Reading a minibinder interface on a bacterial tRNA-specific adenosine deaminase

The surface covered here combines the enzyme's N-terminal tail, the start of the helix that follows it, and neighboring strands bearing exposed tyrosines. Against this patch of a bacterial tRNA-specific adenosine deaminase sits a 70-residue minibinder. All structures and outcomes below express a computational model's view of the interface, and none is a laboratory measurement.

Target sequence: MAKWPVSPPMQRALELARAAAAVGEVPVGAVVTRGGAVVGEGHNLTRSTSDPTAHAEIVAIRRAAEALGDERLTGCDLHVTLEPCAMCAGAIAHARIARLYYGAPDPKGGAVDHGARVFAHPQCLHVPQVYPGMGEGEAAQLLRGFFAERR

Starting binder sequence: QNIIMYQKGDKYYFEIGDNLVLIVDRKTKKAYVKEKNSSKVEELSKRERHEVAPYVAGLSKEASEILLSQ

Predicted complex (target, then binder):
Amino acid sequence: MAKWPVSPPMQRALELARAAAAVGEVPVGAVVTRGGAVVGEGHNLTRSTSDPTAHAEIVAIRRAAEALGDERLTGCDLHVTLEPCAMCAGAIAHARIARLYYGAPDPKGGAVDHGARVFAHPQCLHVPQVYPGMGEGEAAQLLRGFFAERR
Amino acid sequence: QNIIMYQKGDKYYFEIGDNLVLIVDRKTKKAYVKEKNSSKVEELSKRERHEVAPYVAGLSKEASEILLSQ
């Protein structure tokens, strides 16, 4: 049936991805919601902070946990513009995120539906429900544009 | 994102974009989609309900919870 337009939280994640590109970061944005309210958000910060773990998902999860005062983000949704890598998939599981919505697939670096497939591992103790392809076209276009402009 | 919400009886209606209407039935806990100018209504699958829930969560927590329920 429907080719849904970009959802409001994914639209915000895409705005954050564009903000990342504007400052020379890989254009990935992430938003954590609970009950429809944004409780944490961020974009890739690895270059600006010299922190190889400061992916958009990690930044958003940390900010949500701080805002909620809780290490467990049960009942929260994570919206991210690119398929999470293995590190971020592990963080999503530790945070007990209820649902993961991601945009563009990442066959080379993603670890949800590609590569390591972290949520399929028996050692992954909490597994979110996963919904790929949310705003996929816009997310992919932004990534292609960013890398085409850089060497 | 411009989403217009209104209610008739036991149903919430959400106009999403230019052409789609999401219908959430509070009584039956079922959800449907139609085109704005069409009488054709299709019931959403469980997966489709979860995909669309983020569109309405900021407007109605009840509708979002219905969409995410089993």

Each step mutates the parent sequence, meaning the best design so far, and is judged against it.

What happens if binder Leu68, in the second helix, becomes proline (Leu68→Pro)? Prediction: binding is weaker. Leucine rests against target Arg99, while the variant cannot be placed with confidence. Proline lacks leucine's reach and a backbone NH, so it may both forfeit the contact and disturb the helix.

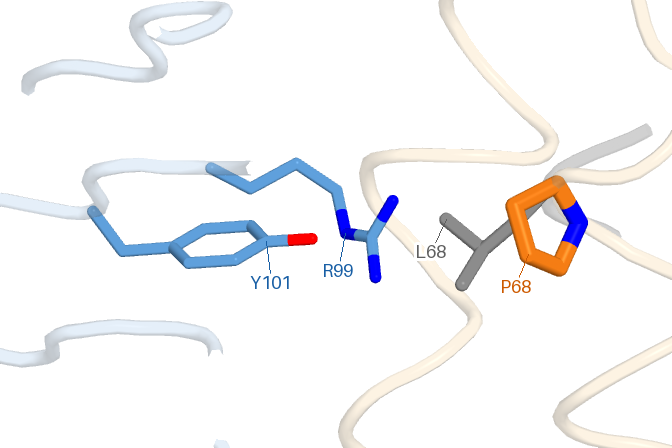
Leu68→Pro near target Arg99 and Tyr101, with the old side chain gray, the new one orange and target residues blue. These views use one predicted model apiece and draw its polar contacts as dashes; some don't hold up in repeat predictions, and the text doesn't count them.

Does Arg47→Lys, in the binder's first helix, make a difference? Prediction: affinity is about the same. Arginine lies against target Tyr131, and lysine keeps a long, positive side chain, though its own contacts are uncertain. The parent sequence stays.

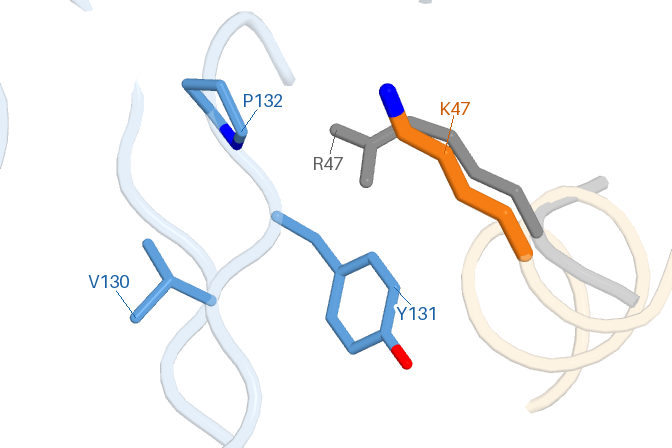
Arg47→Lys beside target Val130, Tyr131 and Pro132.

How does the binder fare with Ile3→Thr in its opening loop and Leu20→Met in its third strand? Prediction: binding is essentially unchanged. In the parent, Ile3 touches target Pro8, and Leu20 meets target Ala2 and Trp4. No reliable pose emerges to show what their replacements do.

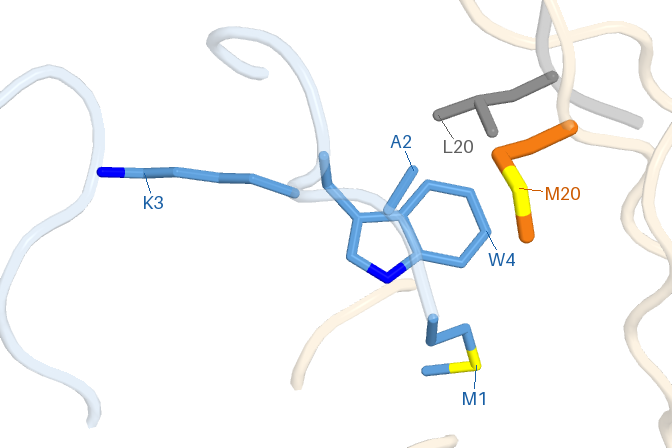
Leu20→Met near target Met1, Ala2, Lys3 and Trp4.

What about His50→Thr in the first helix together with Leu68→Ile? Prediction: the variant is inferior by the score. Binder His50 hydrogen-bonds to target Gln129 and Tyr131, leans on the latter, and bonds through its backbone to Tyr101; Leu68 meets target Arg99. Threonine may be too short for histidine's role, but with an uncertain pose and paired mutations, neither can be blamed alone.

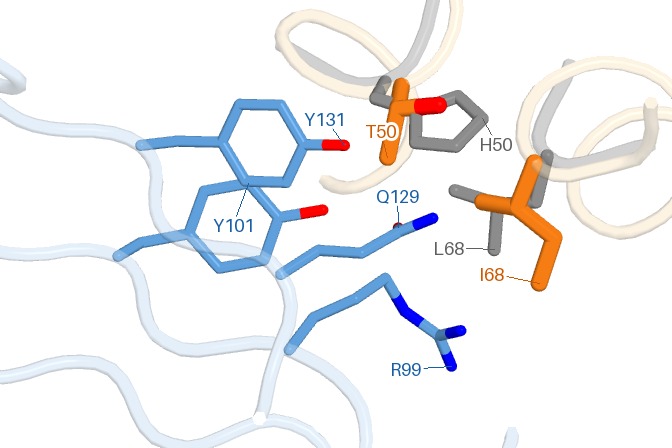
His50→Thr and Leu68→Ile with target Arg99, Tyr101, Gln129 and Tyr131.

Does reversing a charge in a binder loop, Glu42→Arg, matter? Prediction: affinity is little changed. Glutamate lies against target Met1, which arginine only grazes. Neither that contact nor the sign of the charge seems decisive.

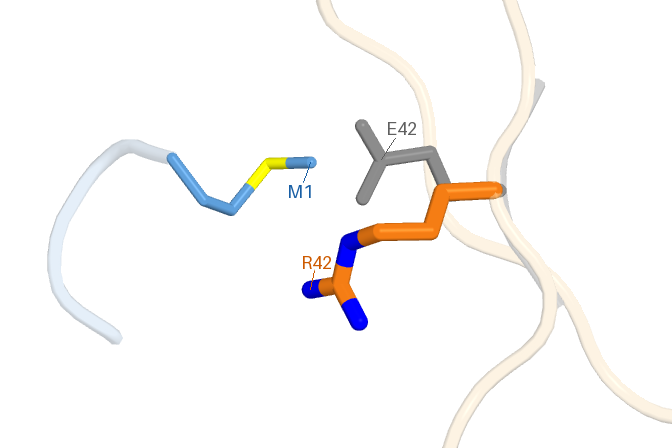
Glu42→Arg beside target Met1.

What does Leu20→Met do on its own? Prediction: binding stays level. Leucine's contact with target Ala2 and Trp4 gives way to a light brush with Lys3 and Trp4, and binder Val33 loses target Met1. The tail appears to tolerate some loosening here.

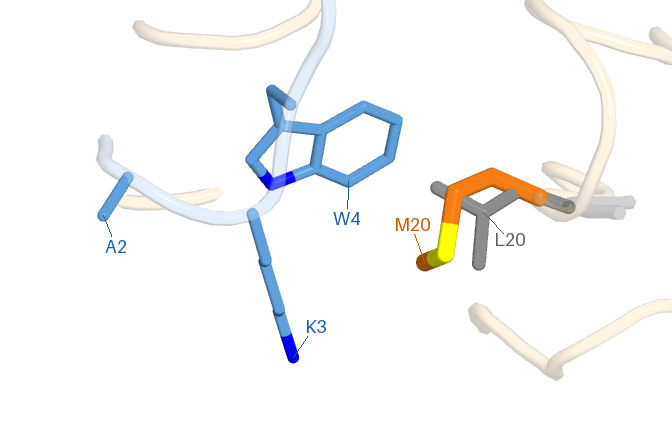
Leu20→Met with target Ala2, Lys3 and Trp4.

How does Pro54→Met, in the first helix, turn out? Prediction: this is expected to be a weaker binder. The proline nestles among target Pro9, His79 and Tyr101, and the variant has no dependable placement. A compact ring probably suits that space better than a long, flexible chain.

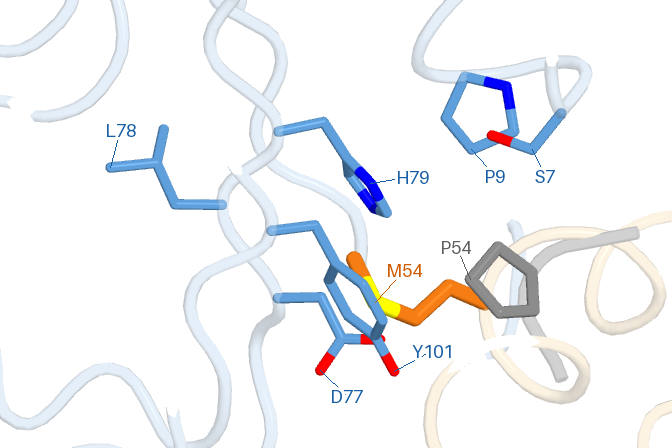
Pro54→Met, overlaid on the parent's pose, near target Pro9, His79 and Tyr101.

What if the binder's loop position 42 takes an aromatic ring, Glu42→Tyr? Prediction: affinity is lower. Glutamate's contact with target Met1 gives way to an uncertain pose. Since arginine is tolerated, lost negative charge is an unlikely cause; a rigid ring may be harder to accommodate than a flexible, charged chain.

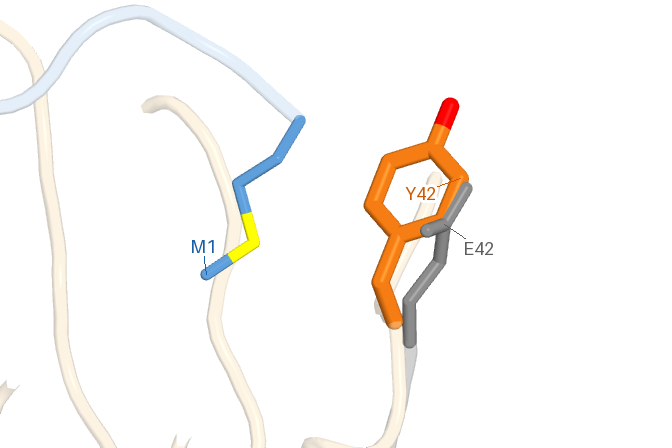
Glu42→Tyr beside target Met1.

Does adding a hydroxyl with Ala57→Ser, in the loop after the first helix, alter anything? Prediction: binding is much as before. Both side chains merely skim target Gly35 and Gly36, and the hydroxyl finds no evident partner.

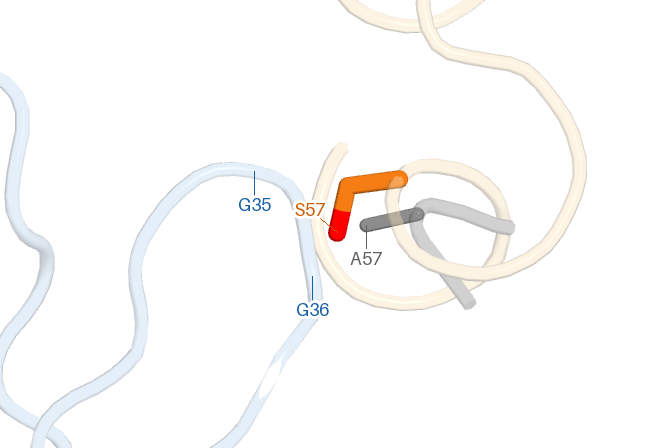
Ala57→Ser near target Gly35 and Gly36.

What follows from Gln1→Lys at the binder's N-terminus? Prediction: the two designs are comparable by the score. A hydrogen bond from the binder's backbone to target Gln11 is replaced by simple packing against that residue. Binder Leu44 gains target Trp4 while Val33 loses Met1, a reshuffle with no net benefit.

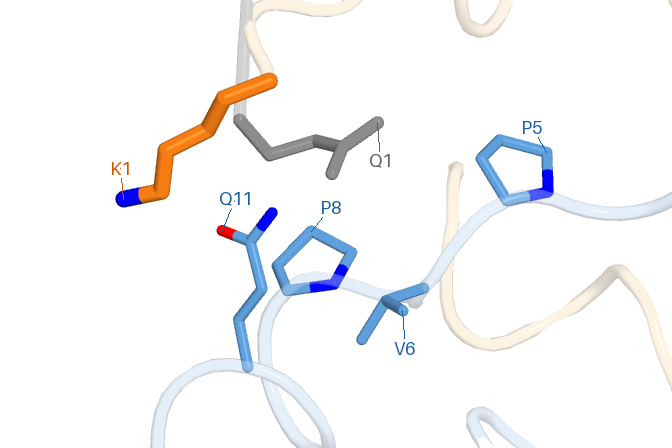
Gln1→Lys with target Pro5, Val6, Pro8 and Gln11.

Does Met5→Phe, in the binder's first strand, register? Prediction: affinity holds steady. Neither residue keeps in contact with the target, so the added ring has nothing there to engage.

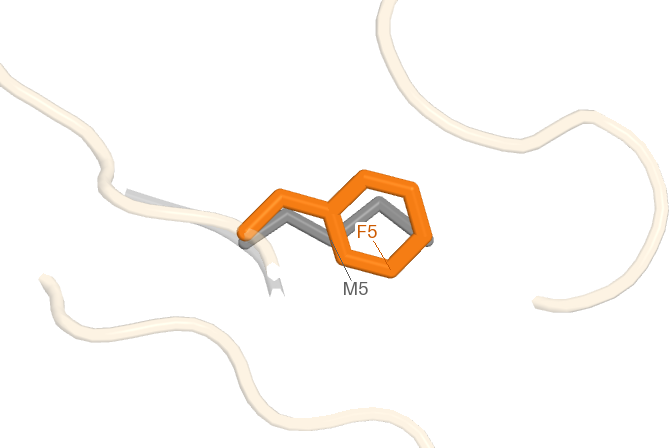
Met5→Phe, with no target residue close enough to draw.

What is the effect of Tyr55→Asp in the first helix? Prediction: binding is weaker. The tyrosine lies along the target from Trp4 to Pro8 and hydrogen-bonds to the backbone of Pro5. The variant's pose is unresolved, but aspartate offers no ring to cover prolines and normally cannot donate a hydrogen bond to a backbone carbonyl.

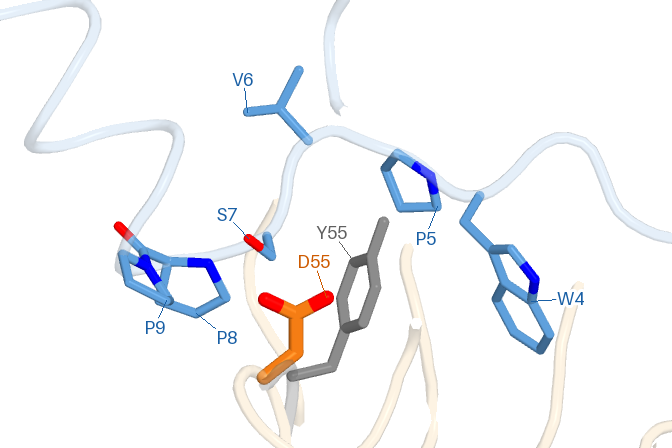
Tyr55→Asp, overlaid on the parent's pose, along target Trp4 to Pro9.

How about trimming a carbon from the second strand with Ile16→Val? Prediction: binding is neither stronger nor weaker. Isoleucine presses on target Trp4 and Pro5. Valine retains the branched, nonpolar character, though its placement is unsure.

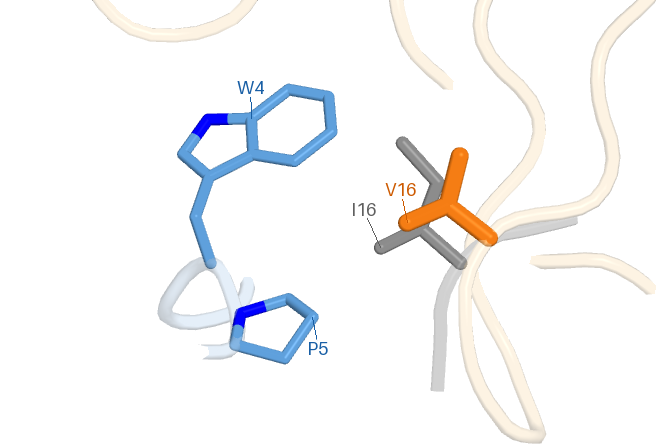
Ile16→Val beside target Trp4 and Pro5.

What comes of enlarging a side chain in the fourth strand, Val33→Phe? Prediction: affinity is similar. Valine touches target Met1 and Trp4, whereas phenylalanine touches Lys3 and Trp4. Binder Leu44 also reaches Trp4, and Glu48 forms a salt bridge with target Lys3. Extra contacts need not mean a better design, and the parent sequence is still the starting one.

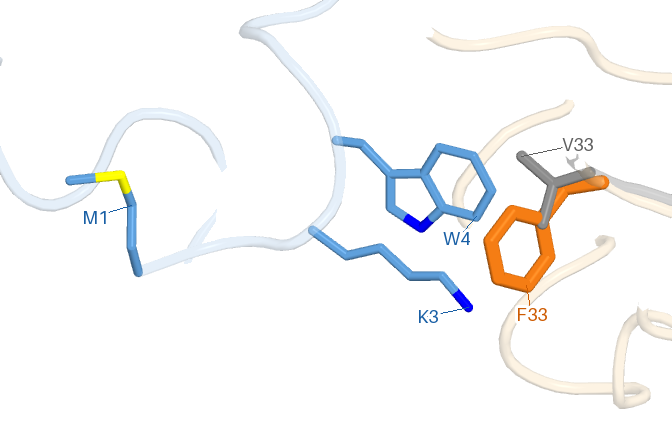
Val33→Phe with target Met1, Lys3 and Trp4.

What do Glu51→Asp and Tyr55→Lys, both in the first helix, do together? Prediction: the pair is expected to make a weaker binder. In the parent, Glu51 rests on target Tyr131 and Tyr55 covers the stretch from Trp4 to Pro8; the variant has no trustworthy pose. Losing the ring is a plausible cause, as with Asp55, but the shorter acid at 51 may contribute.

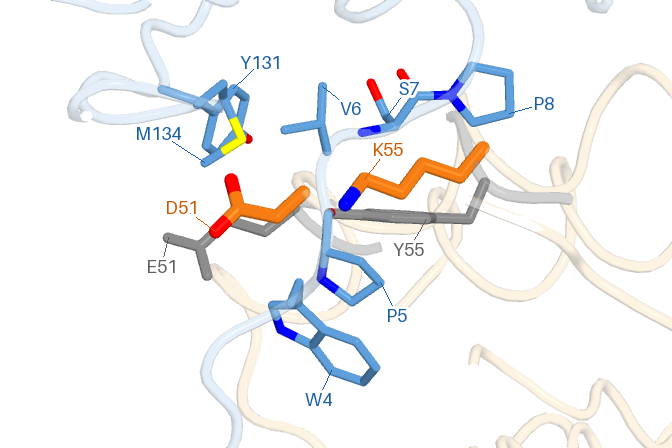
Glu51→Asp and Tyr55→Lys, overlaid on the parent's pose, near target Trp4 to Pro8, Tyr131 and Met134.

And what of Tyr55→His? Prediction: binding is stronger. Histidine keeps the hydrogen bond to the backbone of target Pro5 and packs against Trp4, Ser7 and Pro8, though no longer Val6. Binder Leu22 and Leu44 now reach Trp4, while Val33 loses Met1. Unlike aspartate or lysine, histidine preserves a flat ring with a donor, and its smaller size may let the binder settle around the tryptophan. This variant becomes the parent sequence.

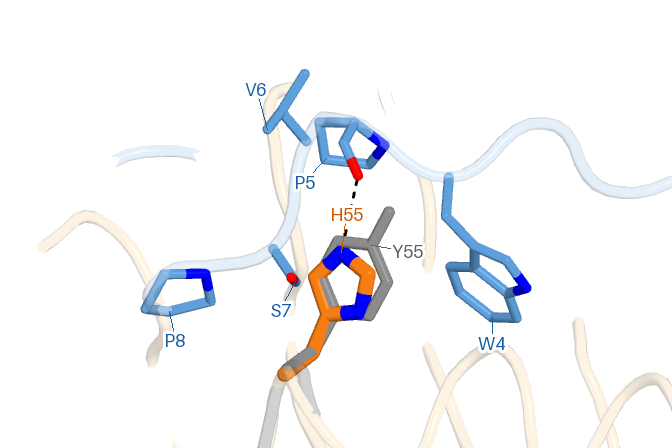
Tyr55→His along target Trp4, Pro5, Val6, Ser7 and Pro8.

With His55 in place, how does Glu51→Ile fare? Prediction: affinity is much higher. In this parent the glutamate lies against target Met134; isoleucine sits on Tyr131 instead. Binder Arg47 gains a hydrogen bond to the backbone of target Val130, Glu48 reaches Met1, and Gln1 reaches Pro5. A nonpolar side chain probably suits these aromatic and methionine surroundings better than a charge that must shed water. Ile51 is carried forward.

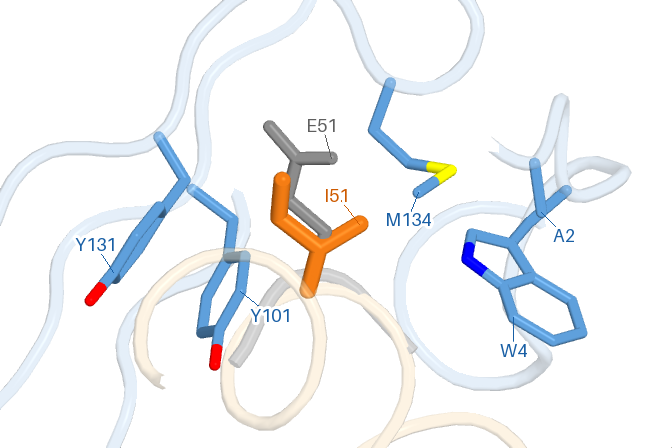
Glu51→Ile among target Ala2, Trp4, Tyr101, Tyr131 and Met134.

What results from Leu44→Ile in a binder loop plus Ala53→Tyr in the first helix? Prediction: the variant is superior by the score. Position 44 gives up its contact with target Trp4, while position 53, previously out of touch, now brushes target Gly35, Gly36, Asp77, Arg99 and Tyr101. Binder Glu48 gains packing and a hydrogen bond with Trp4, and Gln1 leaves Pro5. The gain may come from the tyrosine's reach or Glu48's new role, but neither mutation is tested alone. Both are kept.

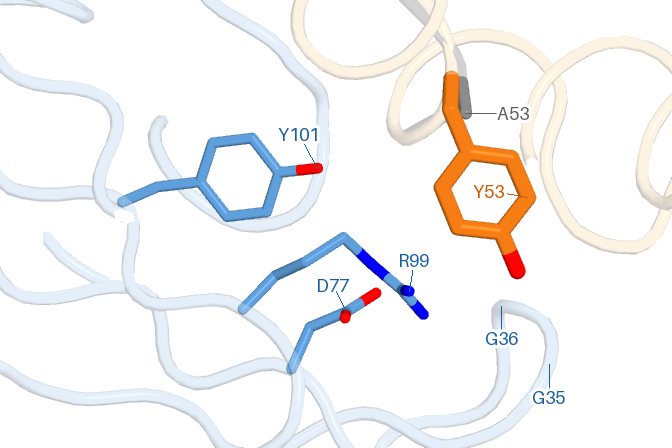
Ala53→Tyr near target Gly35, Gly36, Asp77, Arg99 and Tyr101.

The best design overall thus carries Leu44→Ile, Glu51→Ile, Ala53→Tyr and Tyr55→His. Its modelled interface is confident, and its predicted binding is much stronger than that of the starting design.

Final binder sequence: QNIIMYQKGDKYYFEIGDNLVLIVDRKTKKAYVKEKNSSKVEEISKRERHIVYPHVAGLSKEASEILLSQ

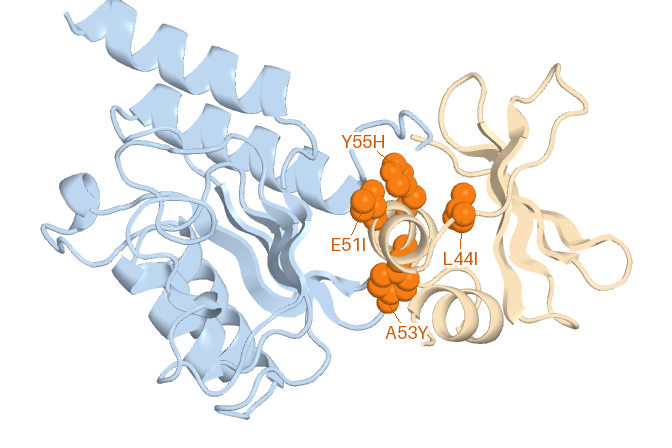
The final complex, with the target pale blue, the binder pale orange and side chains that differ from the start as orange spheres.

The predictions favor a binder that surrounds target Trp4 and also covers Tyr131 and Tyr101. Around the tryptophan, they place nonpolar side chains at binder positions 16, 20, 22, 33 and 52, with Glu48 supplying a hydrogen bond. Along the binder's first helix, they favor nonpolar isoleucine at 51 against target Tyr131 and Met1, compact proline at 54 against Pro9, His79 and Tyr101, and a hydrogen-bonding ring at 55, preferably histidine, against Pro5, Ser7 and Pro8. Binder His50, Arg47 and Leu68 hold the contacts with the target's strands and are reasonable to keep, while Tyr53 and Ile44 are supported only as a pair.

The predictions argue against swapping the ring at binder position 55 for a charged chain, keeping an acid at 51, or introducing methionine at 54, tyrosine at 42 or proline at 68. They also disfavor Thr50 combined with Ile68, and show little to gain from the substitutions tried at peripheral positions 1, 5 and 57.